# Design review: a helix-and-strand minibinder on a CopG-family ribbon-helix-helix protein

## The surface being covered

The target is a CopG-family ribbon-helix-helix protein from Lentisphaerota. The binder covers a mostly greasy patch on it: helix residues Leu72, Leu73 and Leu76, the strand residues Ala92, Leu93 and Leu94, and nearby Pro66 and Pro95. Charged and polar groups rim this patch, among them Glu67, Lys77, Arg79, Asn80, Asp89, Arg91 and Arg96.

Target sequence: MSGSNLVRLSFSIEEELNDKFETLIREQGYENRSEYIRDMIRKQLTRRHCAAGGDVIGTISFLYDPEKPGLLLKLLKLRNGSPAQVLGDSRALLPRDGICSEMLMIRGKGSDIRALAESIRKQTGVLQTEFVITSPGE

The binder is a 91-residue minibinder that meets this surface with its first helix, the loop after it and its first strand.

Starting binder: MKKLSDEEFADDLAKMYKVLKKILSDEDIVVLMRETNDGIDISIVYTKDEKEAEKIFKEIKKFAKKLKAKVKVRLGKNKNGYYVIEITLYR

Predicted starting complex, target first:
Amino acid sequence: MSGSNLVRLSFSIEEELNDKFETLIREQGYENRSEYIRDMIRKQLTRRHCAAGGDVIGTISFLYDPEKPGLLLKLLKLRNGSPAQVLGDSRALLPRDGICSEMLMIRGKGSDIRALAESIRKQTGVLQTEFVITSPGE
Amino acid sequence: MKKLSDEEFADDLAKMYKVLKKILSDEDIVVLMRETNDGIDISIVYTKDEKEAEKIFKEIKKFAKKLKAKVKVRLGKNKNGYYVIEITLYR
Repeated sequence: MSGSNLVRLSFSIEEELNDKFETLIREQGYENRSEYIRDMIRKQLTRRHCAAGGDVIGTISFLYDPEKPGLLLKLLKLRNGSPAQVLGDSRALLPRDGICSEMLMIRGKGSDIRALAESIRKQTGVLQTEFVITSPGE
Repeated sequence: MKKLSDEEFADDLAKMYKVLKKILSDEDIVVLMRETNDGIDISIVYTKDEKEAEKIFKEIKKFAKKLKAKVKVRLGKNKNGYYVIEITLYR
């Protein structure tokens, strides 16, 4: 434990941006700005670690209209063309809503996983895409 | 055993999604799917009503004959009394 490890920072931002920042802090359940900023910095460091290469395991989750013409084939070709290895693929079709939720468990370089997620996000008929990578250093 | 091309598999899967959506669109249910080494397994926990379950089971079996893939369709019952339709679509 080190009682003198903290650094005090000061910065200036636009009023409108600060209003949005305070809203984010409240919505995400942080106690104060310092806690939020520290977590933000740690998330960016984790993203940089993933960009440095080396194999990681992650997931890509996405929501789409399975009846969009040609979409299923495009999604299959995107995953088959990726250098990342798909370990598993699970889906939930919601017939009433006409949507499908799909999760890919993937092994590869963090940059390759991110690239695949972005390629999926760009497809017409894909409504939402998220990915998660577990850093071995955290 | 011949594997379907990406085009054939995607086409059959799209047709299956369309039929399941059409048959089950009035239901607040989830169709679960998992990729396997041989294709895709589909599981539908549907209803406690035997007659309705048999109706849907027969409808899916009839449709499956129109696909390029080999398809197995089974009707079972879980421990909670719900009828479960299980579909294996082989690639």

In the starting model, binder Asp6, Glu7, Ala10, Leu13, Tyr17, Lys21 and Leu24 reach the target from the helix. Val31, Met33 and Glu35 pair backbone to backbone with target Leu93, Arg91 and Asp89. Structures and outcomes here are all computed; no assay stands behind them. Each mutant was compared with the working design, the best version so far.

## The first helix turns and the strand edge

The predicted affinity conferred by p.Glu7Lys + p.Val31Leu trailed that of the working design by a wide margin. Glu7 had lain against target Leu73 and formed a salt bridge with target Lys77. Lys7 kept the first contact and lost the second, probably because two positive charges repel. Leu31 kept Val31's contacts with Leu93 and Pro95, so the charge reversal is the likelier problem, though the pair was not separated. The working design was unchanged.

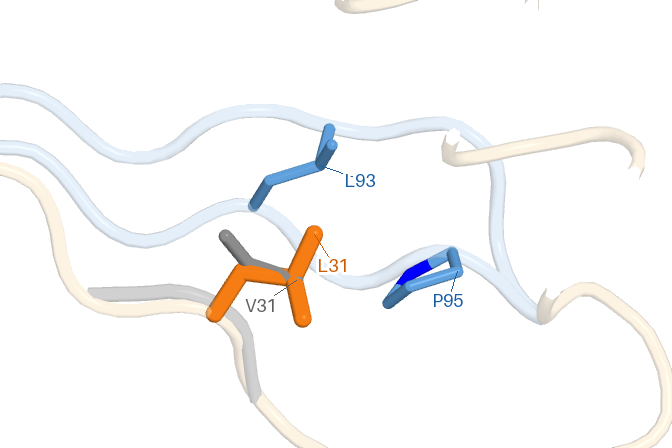
Close-up of p.Val31Leu beside target Leu93 and Pro95, with the old side chain gray, the new one orange and the target's residues blue. These views use one predicted model apiece and draw its polar contacts as dashes; the text goes by what most predictions agree on, which may be fewer bonds.

p.Asp6Leu + p.Phe9Ala, binder against the target: a predicted regression, again a large one, from the working design. Asp6 had touched target Leu76 and hydrogen-bonded to target Asn80. Leu6 still met Leu76 but could not replace that polar bond, a plausible cost. Phe9 had only grazed Leu76, and Ala9 reached nothing steadily. Elsewhere, the Glu7–Lys77 salt bridge disappeared. Neither edit was kept.

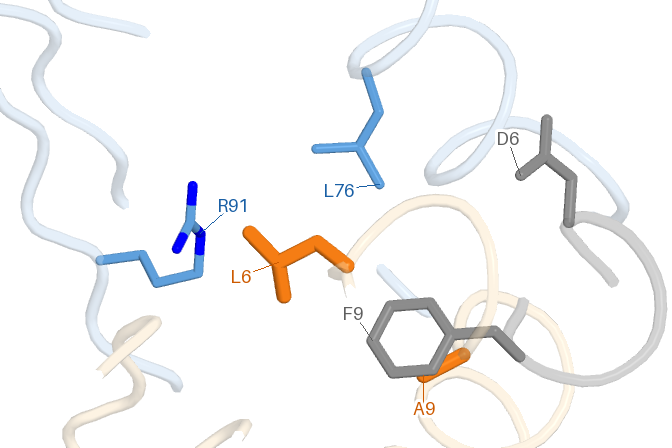
Close-up of p.Asp6Leu and p.Phe9Ala near target Leu76 and Arg91, with the old binder laid onto the new pose.

Engineered into the working design, p.Ala10Leu + p.Glu27Pro + p.Val31Ile + p.Met33Gln was predicted to loosen binding to the target severely. Ala10 had fitted against target Leu72 and Leu73, Glu27 had skimmed Arg96, and Val31 and Met33 had anchored the strand pairing. The mutant's placement was too uncertain for its new contacts to be read, so they cannot say which edit did the damage. The working design stood.

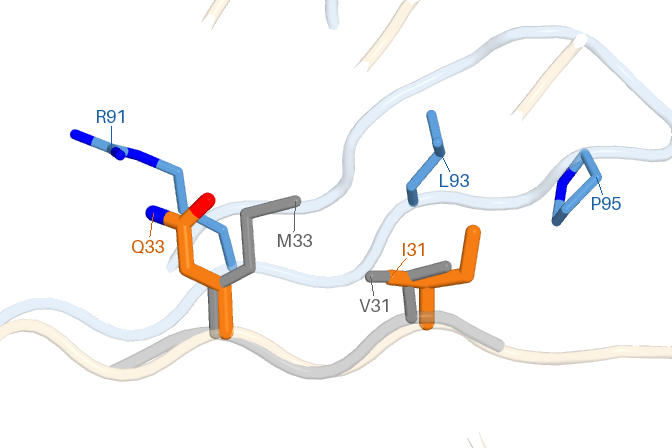
Close-up of p.Val31Ile and p.Met33Gln beside target Arg91, Leu93 and Pro95.

## Mid-helix and the acidic end of the strand

Binding after p.Tyr17Met + p.Glu52Lys was predicted to be about the same. Tyr17 had touched target Pro66, Leu72 and Cys100 and hydrogen-bonded to target Arg91. Met17 gave up that bond but met Pro66, Leu93 and Cys100. A flexible, greasy side chain probably suits this pocket well enough to offset the loss. Residue 52 had no steady target contact before or after. With no clear gain, neither edit was carried forward.

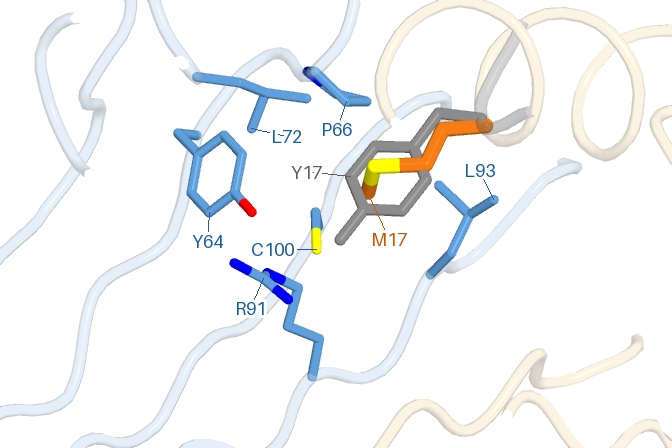
Close-up of p.Tyr17Met among target Tyr64, Pro66, Leu72, Arg91, Leu93 and Cys100.

In this binder, p.Glu27Gln + p.Val30Ser + p.Glu35Met + p.Arg91Gln was predicted to reduce binding plainly. Binder Glu35 had bridged to target Arg79; Met35 touched Arg79, Asp89 and Arg91 but carried no charge to pair with. Ser30 only grazed the surface where Val30 had rested on target Ala92 and Leu94. Gln27 skimmed Arg96 as Glu27 had, and the binder's own Arg91 lost a marginal touch on Leu76. Losing charge and greasy contact may both have contributed. The mutant was set aside.

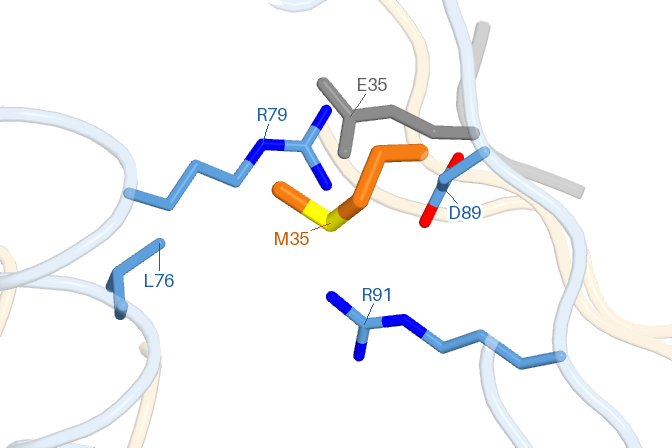
Close-up of p.Glu35Met near target Leu76, Arg79, Asp89 and Arg91.

The predicted affinity conferred by p.Leu24Ile + p.Glu35Lys trailed that of the working design by a wide margin. Leu24 had pressed on target Pro95, and Glu35 had bridged to Arg79. No trustworthy new pose emerged, so the new contacts are unknown. A lysine in place of Glu35 would put a positive charge where the partner is also positive, a likely penalty. The working design stayed as it was.

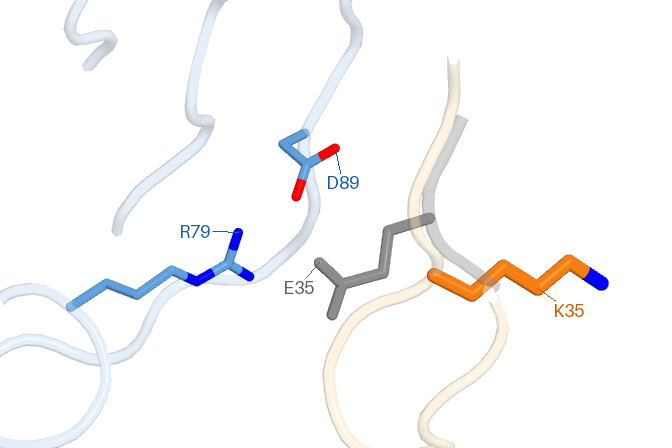
Close-up of p.Glu35Lys beside target Arg79 and Asp89.

p.Lys18Pro + p.Lys21Asn + p.Ser25Gly + p.Leu32Ile, binder against the target: a predicted regression, and a large one, from the working design. Lys21 had touched target Glu67, Pro95 and Gly98 and bridged to Glu67; Asn21 kept a hydrogen bond to Glu67 and contact with Pro95. Pro18 touched Glu67 more firmly than Lys18 had, Gly25 grazed the same residues as Ser25, and Ile32 still met Ala92. Proline inside a helix commonly disrupts it, which may explain much of the loss, but the four edits were never separated. None was retained.

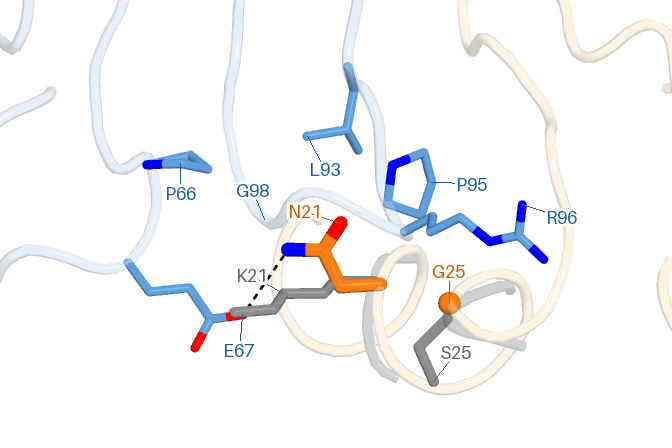
Close-up of p.Lys21Asn and p.Ser25Gly near target Pro66, Glu67, Leu93, Pro95, Arg96 and Gly98.

Engineered into the working design, p.Tyr17Met + p.Lys21Ile + p.Ser25Lys + p.Glu59Lys was predicted to tighten binding to the target. Met17 touched target Pro66, Leu72 and Leu93. Lys21 had bridged to Glu67; Ile21 lost that bridge but lay against Glu67 and Leu93. Lys25 skimmed Pro95 and Arg96 much as Ser25 had, and residue 59 made no steady target contact either way. The extra greasy contact with Leu93 probably helped, although no single edit can claim the gain. All four were carried forward into a new working design.

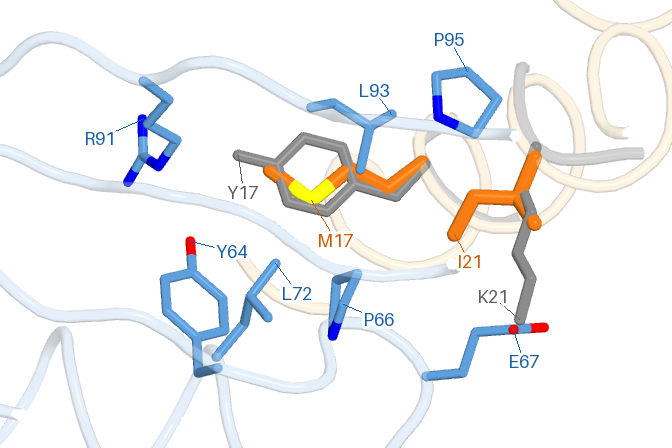
Close-up of p.Tyr17Met and p.Lys21Ile among target Tyr64, Pro66, Glu67, Leu72, Arg91, Leu93 and Pro95.

## Both ends of the helix, the loop and the strand

Binding after p.Asp6Ser + p.Leu24Asn was predicted to be far weaker. Asp6 had touched target Leu76 and hydrogen-bonded to Asn80, while Leu24 had covered Pro95. The model gave no dependable placement for the mutant. Polar asparagine is probably a poor substitute for leucine against proline, but the two edits' effects cannot be split. Both were dropped.

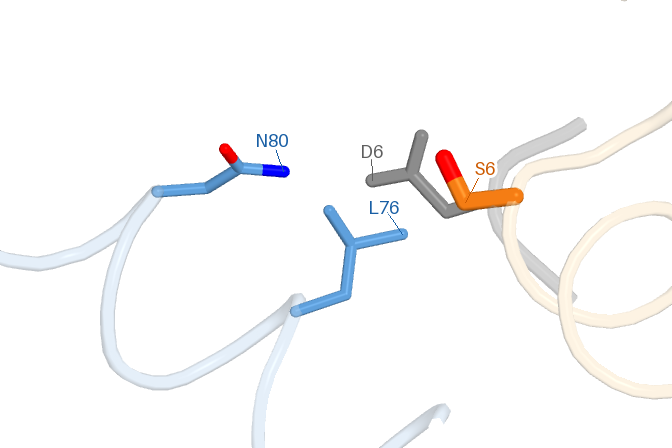
Close-up of p.Asp6Ser near target Leu76 and Asn80.

In this binder, p.Glu7Ala + p.Ala10Leu was predicted to reduce binding plainly. Leu10 reached target Leu72, Leu73 and Leu76, where Ala10 had met only Leu73. Ala7, however, merely grazed Leu73 and had no charge for Lys77. The lost salt bridge probably outweighed the added greasy contact. The working design kept Glu7 and Ala10.

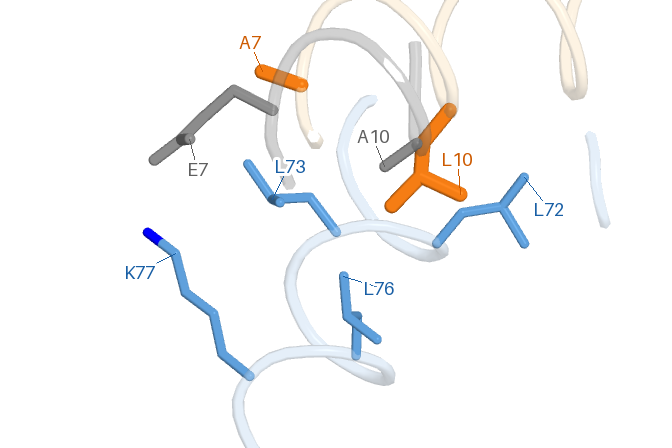
Close-up of p.Ala10Leu and p.Glu7Ala beside target Leu72, Leu73, Leu76 and Lys77.

The predicted affinity conferred by p.Asp28Glu + p.Ile29Leu + p.Arg34Asn + p.Thr36Ser about equaled that of the working design. Glu28 added a salt bridge to Asp28's contact with target Arg96, and Leu29 settled on Pro95, which Ile29 had only skimmed. Asn34 hydrogen-bonded to target Ser90, where Arg34 had grazed Asp89 and Ser90. Residue 36 touched nothing steadily in either version. Why these added contacts brought no net gain is unclear. The group was not adopted.

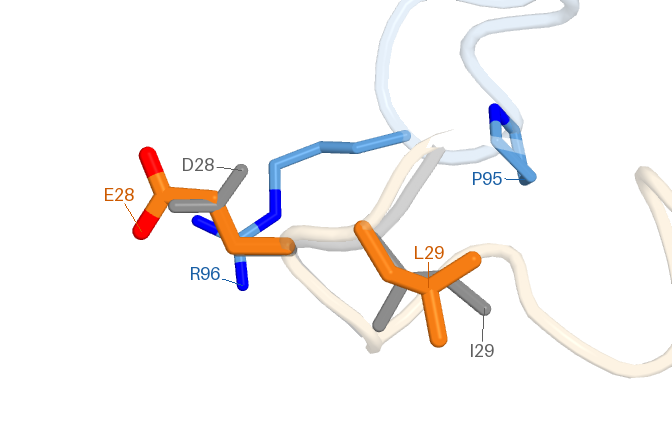
Close-up of p.Ile29Leu and p.Asp28Glu beside target Pro95 and Arg96.

p.Val31Gly + p.Met33Leu, binder against the target: a predicted regression, and a large one, from the working design. Gly31 kept the backbone pairing with target Leu93 but lost Val31's side-chain contacts with Leu93 and Pro95. Leu33 retained Met33's pairing with Arg91 and its contacts with Arg91 and Leu93. The missing side chain at residue 31 is therefore the likelier weakness, though not an isolated one. Val31 and Met33 stayed.

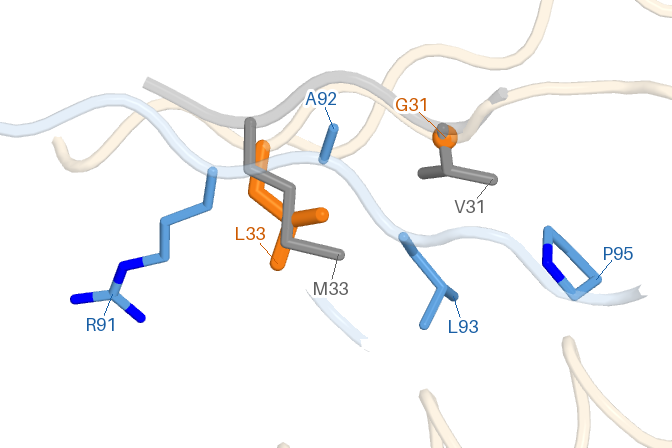
Close-up of p.Met33Leu and p.Val31Gly near target Arg91, Ala92, Leu93 and Pro95.

Engineered into the working design, p.Asp28Glu + p.Met33Arg was predicted to loosen binding to the target severely. Asp28 had touched target Arg96; Met33 had paired with Arg91 and rested on Arg91 and Leu93. The new contacts could not be read reliably. Placing a positive arginine where methionine had met Arg91 probably invites repulsion. Neither edit went forward.

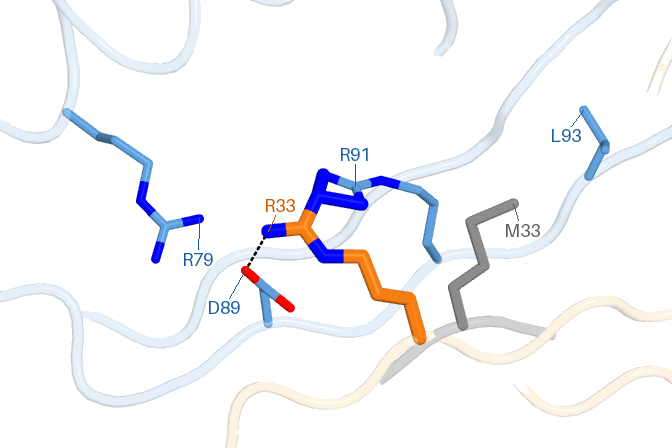
Close-up of p.Met33Arg near target Arg79, Asp89, Arg91 and Leu93.

Binding after p.Asp26Ser + p.Glu35Val was predicted to be far weaker. Val35 still touched target Asp89 but lost Glu35's salt bridge with Arg79 and its backbone pairing with Asp89. Ser26 grazed Arg96 just as Asp26 had. An uncharged valine cannot pair with Arg79, a probable part of the loss; the Glu7–Lys77 bridge vanished too. The working design retained Asp26 and Glu35.

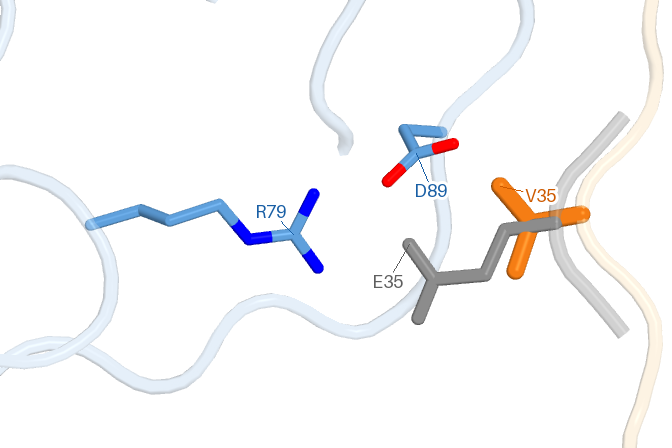
Close-up of p.Glu35Val beside target Arg79 and Asp89.

In this binder, p.Phe9Tyr + p.Arg34Asn was predicted to boost binding. Asn34 hydrogen-bonded to target Ser90, which Arg34 had only grazed along with Asp89. Tyr9 brushed Leu76, where Phe9 had no steady contact. The small polar asparagine probably suits Ser90, but it had brought no clear gain in an earlier group, so the credit remains shared. Both edits joined the working design.

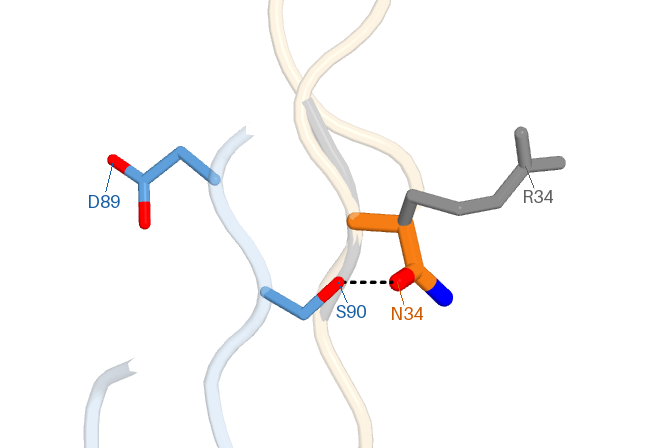
Close-up of p.Arg34Asn beside target Asp89 and Ser90.

## Greasy contacts and the loop

The predicted affinity conferred by p.Leu20Phe + p.Leu32Phe about equaled that of the working design. Phe20 still met target Leu93, and Phe32 still met Ala92. Swapping one greasy side chain for another probably preserved what mattered, even as Met17 lost Cys100 and Lys18 lost Glu67. The leucines were kept.

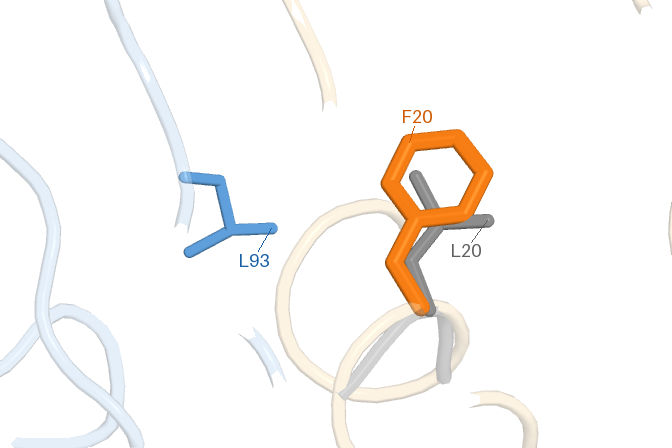
Close-up of p.Leu20Phe beside target Leu93.

p.Asp28Gly + p.Ile40Leu, binder against the target: predicted to be about level with the working design. Gly28 only skimmed target Arg96, where Asp28 had made a firmer contact; Leu40 grazed Arg91 much as Ile40 had. The loop's contact with Arg96 may therefore contribute little. Neither edit was adopted.

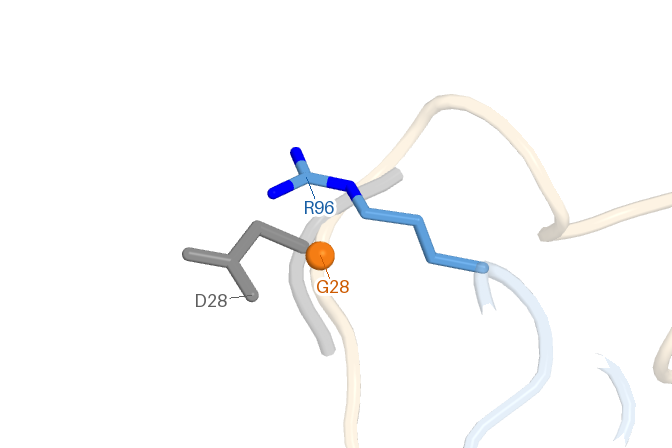
Close-up of p.Asp28Gly beside target Arg96.

Engineered into the working design, p.Asp6Asn + p.Leu24Ile + p.Asp28Glu + p.Val31Ile was predicted to loosen binding to the target severely. Asn6 kept Leu76 but lost Asp6's hydrogen bond to target Asn80. Ile24 still met Pro95, Glu28 gained a salt bridge with Arg96, and Ile31 kept Val31's pairing and contacts. Leu20 lost its hold on Leu93. These modest changes do not fully explain so large a drop. The working design stood.

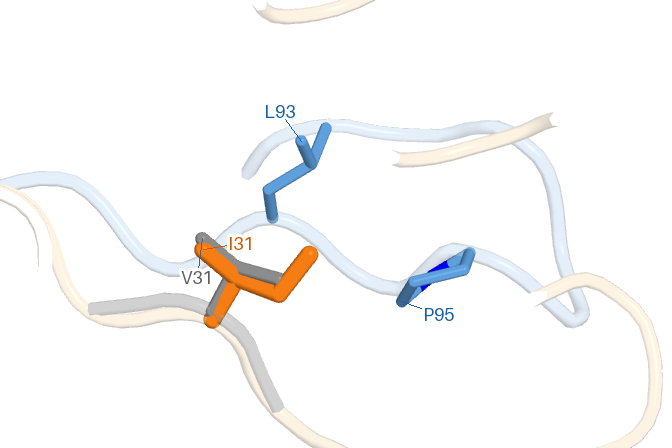
Close-up of p.Val31Ile beside target Leu93 and Pro95.

## The finished interface and what this target wants

The best design was the one carrying p.Phe9Tyr, p.Tyr17Met, p.Lys21Ile, p.Ser25Lys, p.Arg34Asn and p.Glu59Lys. It was predicted to bind far better than the starting binder.

Final binder: MKKLSDEEYADDLAKMMKVLIKILKDEDIVVLMNETNDGIDISIVYTKDEKEAEKIFKKIKKFAKKLKAKVKVRLGKNKNGYYVIEITLYR

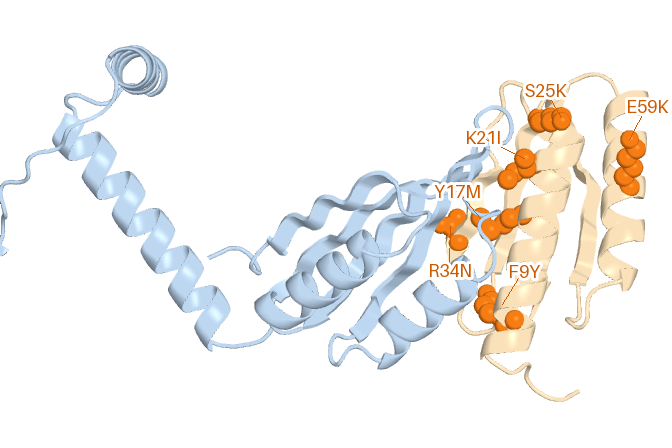
The whole final complex, with the target pale blue, the binder pale orange and the side chains that differ from the start shown as orange spheres.

The predictions favor a binder with a greasy center and well-placed charges at its edges. On the helix, they favor acidic residues at 6 and 7, facing target Asn80 and Lys77; every group that replaced either one fell. Position 10 favors small alanine, though leucine was tried only alongside other changes. Greasy side chains at 17 and 21 suit the surface around Pro66 and Leu93, with the benefit at 21 still tied to its companions. Leu24 is best left against Pro95: both isoleucine and asparagine appeared only in losing groups.

On the strand, the predictions favor Val31 and Met33 for pairing with Leu93 and Arg91, and Glu35 for its salt bridge with Arg79. Every group that altered any of these three lost ground, although partners were always present. Asn34 is a reasonable choice beside Ser90. Positions 20 and 32 appear to accept either leucine or phenylalanine, and position 28 looks tolerant, since both glutamate and glycine appeared in groups that held level.

What to avoid follows from the same pattern: positive charge at 7, 33 or 35, a bare glycine at 31, and, more tentatively, proline at 18. Added contacts alone are a poor guide here, because several mutants gained them without any predicted benefit.